The target is a tetratricopeptide repeat domain protein from Alcanivorax, possibly a single domain of the full protein. Its site is a mostly helical surface where leucines, alanines and a tryptophan lie among several arginines. The binder is a nanobody, numbered sequentially along its chain rather than by an antibody scheme. All the complexes are models, and the binding outcomes are predicted from them, not measured.

Target sequence: MSADDLGHIATLVRAAKRFPSHRRCLLGRALRIAQQALSCNAENHLAIRWLGVIWWQLGERRRGRALLYAAEVKALRGVS

Starting nanobody: QVQLQESGGGLVQAGGSLRLSCAASGSTSRILIMGWYRQAPGKEREFVATIVKVDVPDYADSVKGRFTISRDNAKNTVYLQMNSLKPEDTAVYYCAVDLITNSDDIDDYRYWGQGTQVTVSS

The predicted pose of the binder on its target:
Amino acid sequence: MSADDLGHIATLVRAAKRFPSHRRCLLGRALRIAQQALSCNAENHLAIRWLGVIWWQLGERRRGRALLYAAEVKALRGVS
Amino acid sequence: QVQLQESGGGLVQAGGSLRLSCAASGSTSRILIMGWYRQAPGKEREFVATIVKVDVPDYADSVKGRFTISRDNAKNTVYLQMNSLKPEDTAVYYCAVDLITNSDDIDDYRYWGQGTQVTVSS
Repeated sequence: MSADDLGHIATLVRAAKRFPSHRRCLLGRALRIAQQALSCNAENHLAIRWLGVIWWQLGERRRGRALLYAAEVKALRGVS
Repeated sequence: QVQLQESGGGLVQAGGSLRLSCAASGSTSRILIMGWYRQAPGKEREFVATIVKVDVPDYADSVKGRFTISRDNAKNTVYLQMNSLKPEDTAVYYCAVDLITNSDDIDDYRYWGQGTQVTVSS
């Protein structure tokens, strides 16, 4: 995942908090970027972490937690 | 499109064990999370266990230590080993898969199986 992609996701997630009327659209766009990173590398723990954050904020708490935990486990394994 | 086939349900005495299986077919390369949910009569469907594609499981508190989720990537199959079963585990168990999608539409990410009955008698 590129630094530009990380910055774009973070900006969209921040905007979703600030503009509730556009929350689902902004989070959906962030979700697409993170999902494309996973399509390129399924072991990308940063993309998995962002998916967890995004799904959590969309109200899918169980999915968000599962992804956040998976990202933590993979980060501890030191995948590069 | 993904099709799911559950098996392994049945009747068992309290304290016993069952192993559920869910085989996925179709567009399986996009599967990110596989999981088990259950619904008892008169209750809402509840989460039981999930496993993320990178083999990291997560469990509901009520089953942790008794149930184990695992998967076989070659067969696109997820398993739920249920030990120390209790009457309160009686439910229809549903397999579900969450897909990686390539769209902004956040409502078309999950496919469900038809369910398999698990009955735990006292």

At the start, the binder's CDR1 touches the target's Leu67, CDR2 lies against the helix carrying Ala66 and Ala70, and CDR3 reaches Arg24, Gln35 and Arg63. Each mutant is built on and compared with the best design so far, the reference.

The first mutant combines L32M, V52G and D98E. The binder's Leu32 packs on the target's Leu67, Val52 sits on Ala66, Leu67 and Ala70, and Asp98 forms a salt bridge with Arg63. The predicted outcome for engagement is a large loss, with no reliable pose. Glycine would strip away a hydrophobic contact, but the three effects cannot be separated.

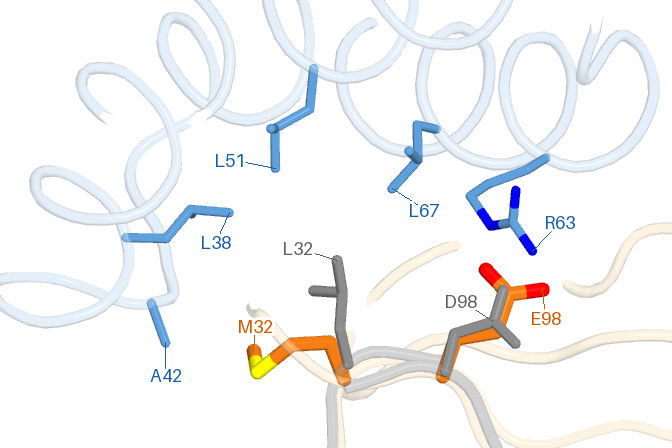
L32M and D98E laid onto the reference pose near the target's Leu67 and Arg63, with old side chains gray, new ones orange and target residues blue. Here and below, any dashes link polar atoms that lie close in one sampled model; the text goes by what most predictions agree on, which may be fewer bonds.

V52Q changes only the valine resting on the target's Ala66, Leu67 and Ala70. The expected effect on affinity is severely detrimental, and the model cannot place the binder with confidence. That nonpolar patch probably offers glutamine's amide little room and no good partner.

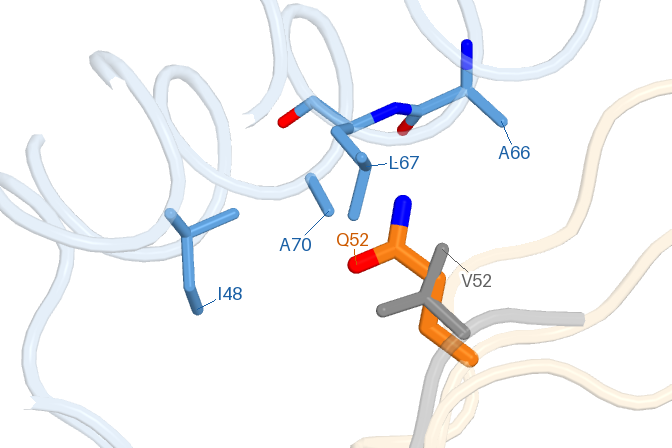
V52Q laid onto the reference pose beside the target's Ala66, Leu67 and Ala70.

Next come T101I and Y109G in CDR3. Thr101 hydrogen bonds to the target's Gln35 through side chain and backbone, while Tyr109 packs on Trp55 and Arg63 and hydrogen bonds to Glu60 and Arg63. Predicted binding goes up, and this mutant becomes the reference. Ile101 keeps only the backbone bond, and Gly109 has no steady contact. The contacts do not explain the gain, though losing the ring may let the loop settle better.

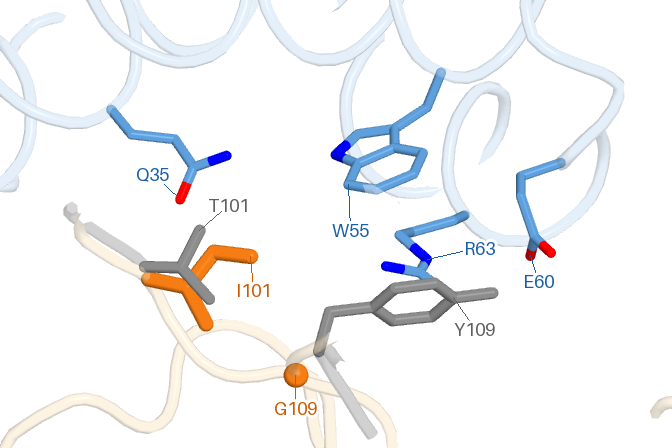
Y109G and T101I with the target's Gln35, Trp55, Glu60 and Arg63.

T50W, V56Y and I100Y each introduce an aromatic ring. Thr50 grazes the target's Ala66, Val56 packs on Tyr69, Ala70 and Val73, and Ile100 on Gln35 and Leu38. The model says the combination greatly weakens the interface, and it finds no dependable pose. Crowding is plausible, though no one ring can be blamed.

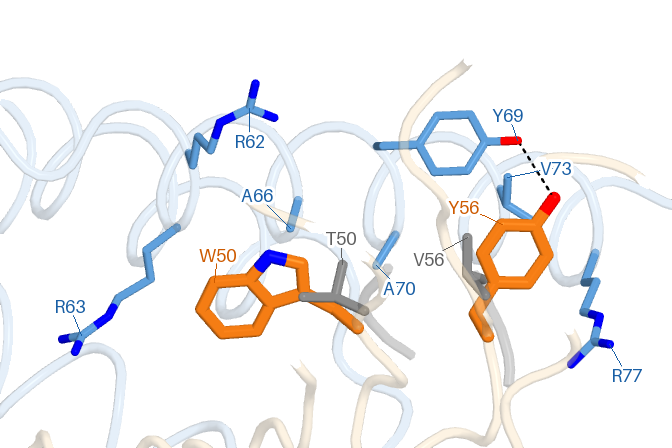
V56Y and T50W near the target's Ala66, Tyr69, Ala70 and Val73.

Another mutant reverses one substitution with I101T and adds N102G and I106P. Ile101 bonds through its backbone to the target's Gln35, Asn102 brushes Arg32 and Gln36, and Ile106 packs on Arg24 and Leu58. Introduced together, these are a predicted improvement, giving a new reference that still carries Gly109.

Thr101 regains its side-chain bond to the target's Gln35, and the Gly102 backbone bonds there too. Pro106 keeps the isoleucine's contacts and adds Leu31 and a backbone bond to Arg63. Nearby, the binder's Asp104 reaches Arg32 and its Asp105 pairs with Arg24. Glycine permits unusual backbone angles and proline restricts them, so together they may shape a better-fitting loop, but the credit is shared among all three substitutions.

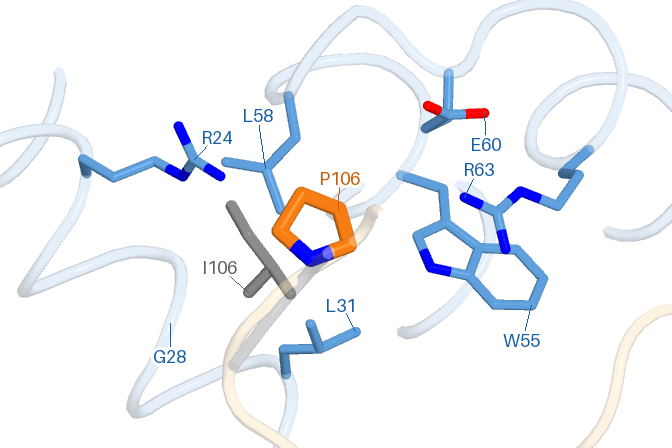
I106P among the target's Arg24, Leu31, Leu58 and Arg63.

V56P replaces a CDR2 valine that now packs on the target's Tyr69, Ala70, Val73 and Lys74. In the model it appears to impair binding badly. Proline retains only Tyr69, and the binder's Lys53 loses Ala42 while its Val54 loses Glu43 and Ile48. Valine's shape probably both fits the helix and keeps the neighboring residues seated.

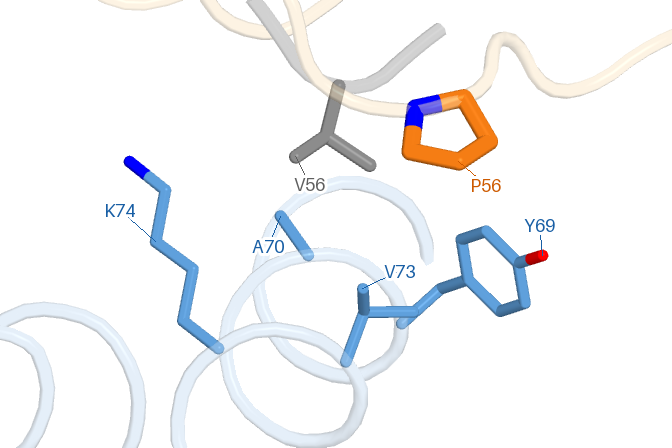
V56P facing the target's Tyr69, Ala70, Val73 and Lys74.

T50L enlarges the threonine that only skims the target's Ala66. The predicted outcome for engagement is a loss. Leucine does pack on Ala66, and CDR3 gains contacts, but the binder's Leu32, Val54 and Asp58 lose Trp55, Ile48 and Tyr69, respectively. The added bulk may shift the binder off better contacts.

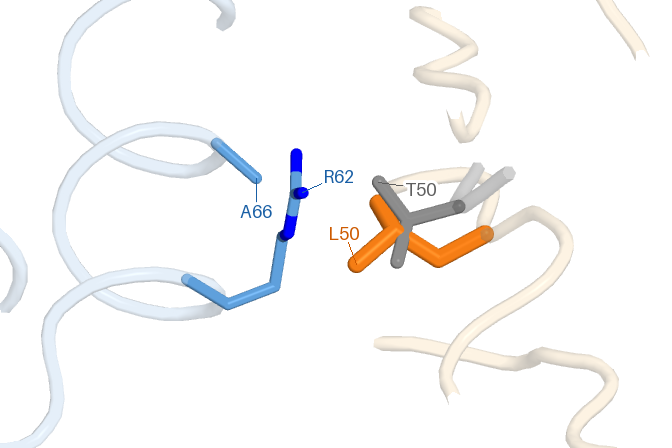
T50L beside the target's Arg62 and Ala66.

V54W and V56K change the valine on the target's Glu43, Ile48 and Lys74 along with the valine on Tyr69, Ala70, Val73 and Lys74. The expected effect on affinity is strongly detrimental. Trp54 holds only Glu43, and Lys56 only Tyr69. Both side chains are larger yet touch less, suggesting that CDR2 no longer fits closely.

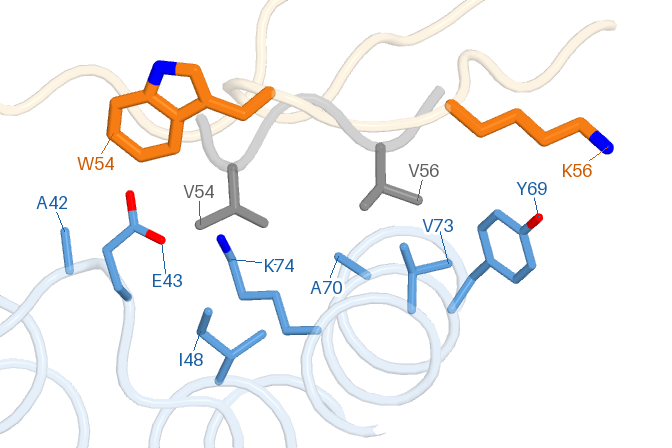
V54W and V56K with the target's Glu43, Ile48, Tyr69 and Lys74.

D58K, D98F and G102D redistribute charge. Asp58 forms salt bridges with the target's Arg62 and Arg65 and packs on Tyr69, Asp98 pairs with Arg63, and the Gly102 backbone bonds to Gln35. Predicted binding falls far below the reference, without a credible pose. Removing the arginines' acidic partners and offering a lysine instead is a likely cause, although losing the glycine may also matter.

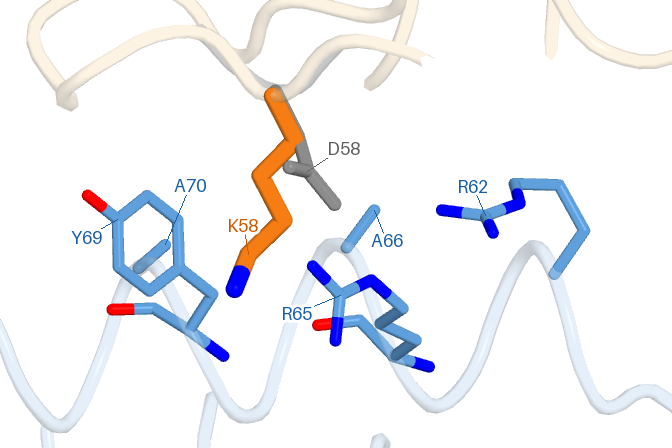
D58K laid onto the reference pose near the target's Arg62, Arg65 and Tyr69.

In the mutant with K53F, D98L and R110E, the outgoing Lys53 touches the target's Ala42, Asp98 pairs with Arg63, and Arg110 lies near that same positive charge. The model says these substitutions weaken the interface substantially. Phe53 adds packing on Leu38, Ile48 and Lys74. Leu98 still touches Arg63, but the salt bridge passes to Glu110, which also sits near the like-charged Glu60. The binder's Leu32, Ile33 and Val54 all lose contacts, so the new interactions may come at the cost of the overall fit.

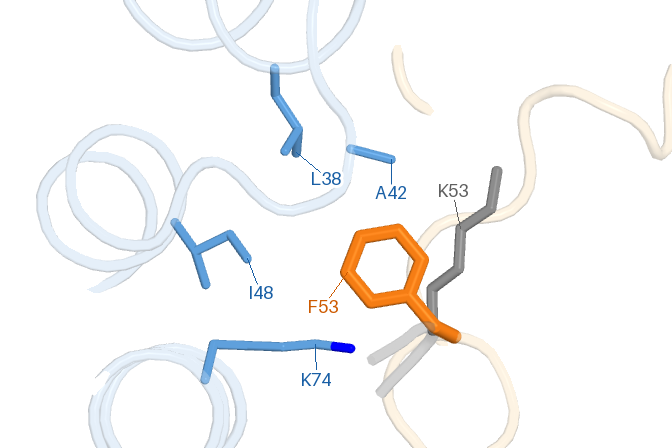
K53F with the target's Leu38, Ala42, Ile48 and Lys74.

L32A and I33L alter CDR1, where Leu32 packs on the target's Trp55 and Leu67, and Ile33 on Arg63 and Leu67. Introduced into this binder, they are a major predicted setback, and the pose becomes uncertain. Alanine is probably too short to cover that hydrophobic surface, though the other substitution may contribute.

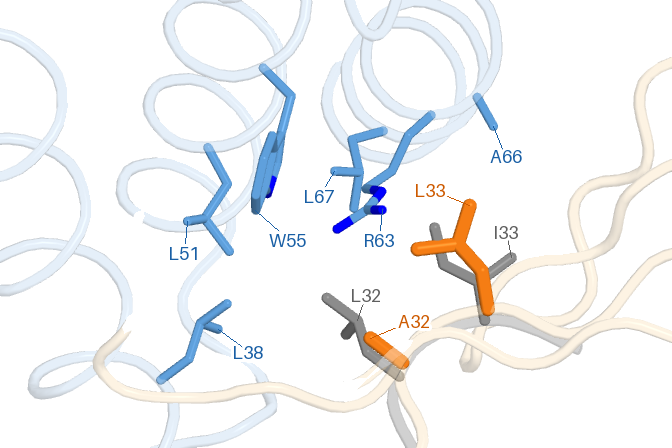
I33L and L32A near the target's Trp55, Arg63 and Leu67.

V54Y puts a ring in place of the valine touching the target's Glu43, Ile48 and Lys74. As modeled, it appears to impair binding. Tyrosine keeps those contacts, packs on Ala42 and hydrogen bonds to the backbone of Ala42 and Glu43. Yet the binder's Asp58 loses Tyr69 and its Asp104 loses Arg32, so accommodating the ring may cost more elsewhere than it earns locally.

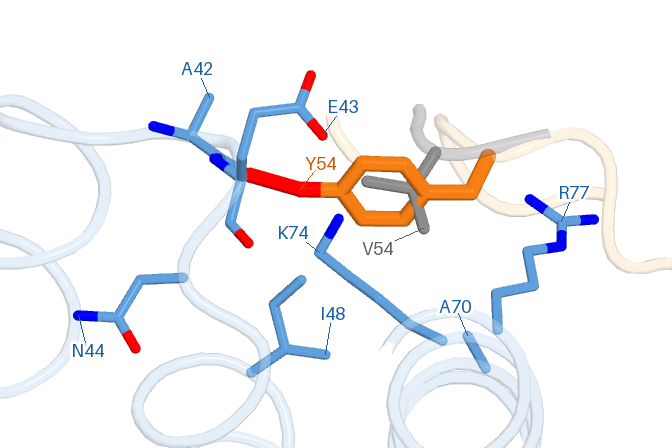
Close-up of V54Y with the target's Ala42, Glu43, Ile48 and Lys74.

I33L now comes alone, replacing the isoleucine on the target's Arg63 and Leu67. The computed outcome for engagement is a loss. Leucine keeps only Leu67, and although CDR3 gains contacts, the binder's Leu32 leaves Trp55 and its Val54 leaves Glu43 and Ile48. The two isomers are equal in size, so branching seems to matter. The loss is milder than with L32A included, suggesting that Leu32 also counts.

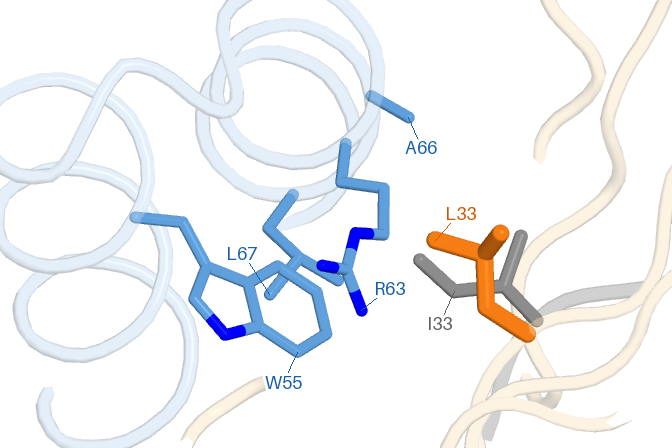
I33L beside the target's Trp55, Arg63, Ala66 and Leu67.

V56W returns to the valine spanning the target's Tyr69, Ala70, Val73 and Lys74. The expected effect on affinity is heavily detrimental. Tryptophan touches only Ala70, and the binder's Lys53, Val54 and Asp58 each lose a contact. As with proline, the position seems to need valine's particular shape, and hydrophobicity alone does not suffice.

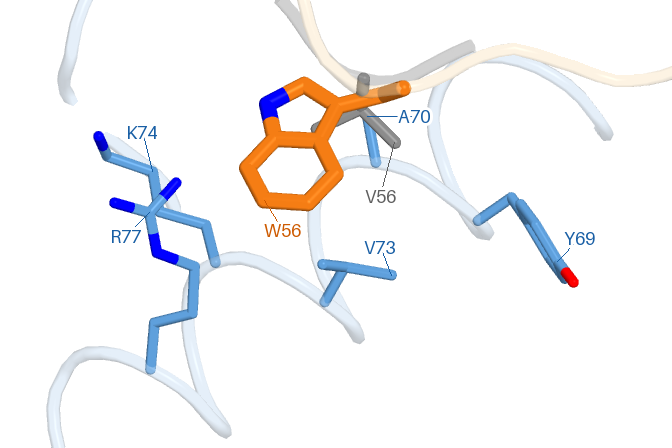
V56W against the target's Tyr69, Ala70, Val73 and Lys74.

V54F comes with R110H, changing the valine on the target's Glu43, Ile48 and Lys74 and the arginine near Arg63. Predicted binding is down sharply. Phe54 keeps the valine's contacts and adds Ala42, His110 hardly reaches Arg63, and the binder's Leu32 loses Trp55. These shifts do not explain so large a drop, which cannot be assigned to either substitution.

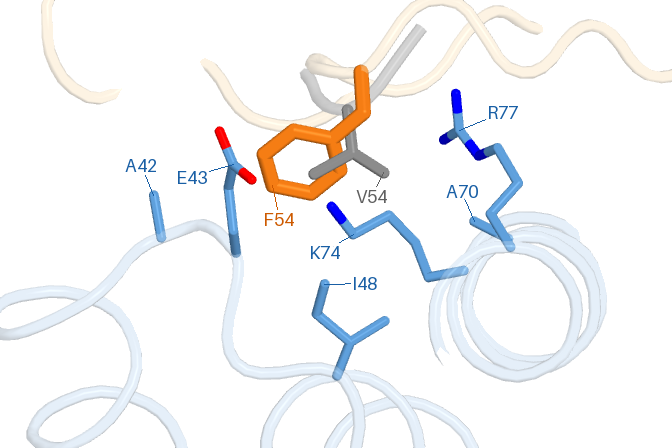
V54F with the target's Ala42, Glu43, Ile48 and Lys74.

D108A trims a CDR3 aspartate that makes only glancing contact with the target's Arg63. The model says it strengthens the interface, and the mutant becomes the reference. The backbones of the binder's Ala108 and Asp107 now hydrogen bond to Arg63. In exchange, Thr101 loses its side-chain bond to Gln35, and Asp105 and Pro106 let go of Arg24. Removing a little-used carboxylate from an acidic stretch probably lets the main chain settle around Arg63.

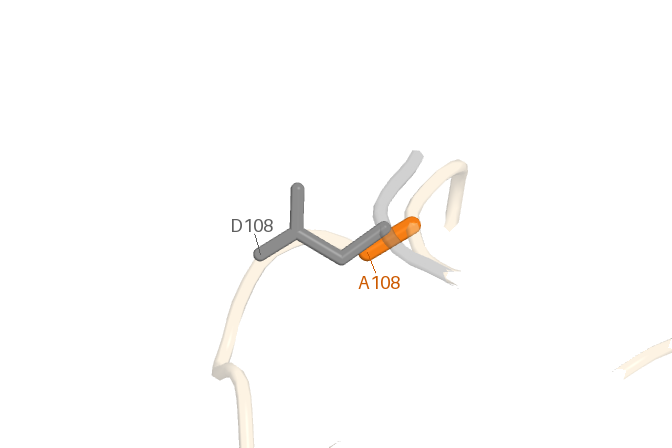
D108A, with no target residue close enough to be drawn.

L32V, V52S and T101H touch all three loops. Leu32 now packs on the target's Leu38, Trp55 and Leu67, Val52 on Ala66, Leu67 and Ala70, and Thr101 bonds through its backbone to Gln35. Together they are a large predicted setback, leaving no trustworthy pose. Serine, like glutamine, puts a polar group on a nonpolar patch, though the shorter Val32 or bulkier His101 could also be responsible.

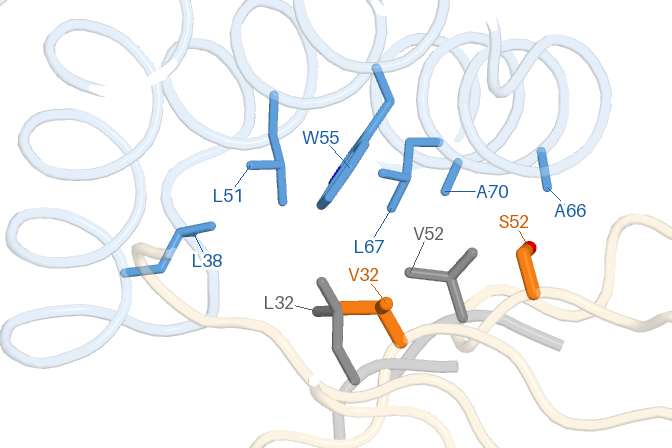
L32V and V52S near the target's Leu38, Trp55, Ala66, Leu67 and Ala70.

The best design is therefore the D108A mutant, which differs from the start by N102G, I106P, D108A and Y109G, all in CDR3. Its modeled interface is confident, and it is predicted to bind far better than the starting nanobody.

Final sequence: QVQLQESGGGLVQAGGSLRLSCAASGSTSRILIMGWYRQAPGKEREFVATIVKVDVPDYADSVKGRFTISRDNAKNTVYLQMNSLKPEDTAVYYCAVDLITGSDDPDAGRYWGQGTQVTVSS

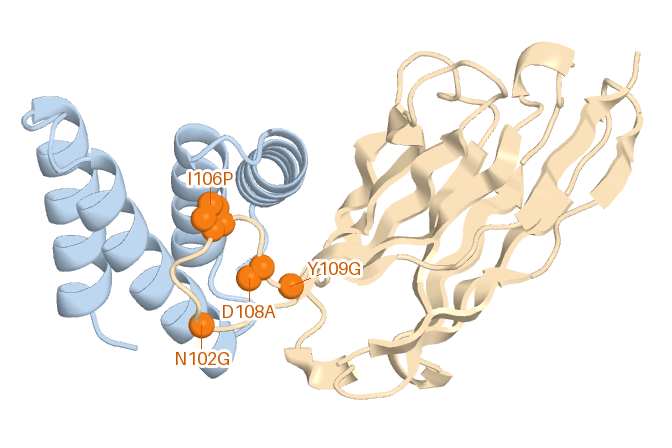
The final complex, with the target pale blue, the binder pale orange and the side chains that differ from the start as orange spheres.

The predictions favor a binder that covers the target's Trp55, Leu67 and Ala70 with closely fitted aliphatic side chains: Leu32, Ile33, Val52 and Val56. Compact residues also suit positions 50 and 54, the latter against the target's Ile48 and Lys74. Aspartates at binder positions 58, 98 and 104 meet the target's arginines, pairing with Arg62 and Arg65, Arg63, and Arg32, respectively, though none is tested alone.

In CDR3, the models favor small residues at 102, 108 and 109 and a proline at 106 against the target's Leu31 and Leu58. This loop offers backbone hydrogen bonds to Gln35 from binder residues 101 to 103, and to Arg63 from 106 to 108. The predictions argue against polar groups at 52, added bulk at 50, 54 or 56, proline at 56, reshaping the CDR1 side chains at 32 and 33 and, less certainly, removing the acids that face the arginines.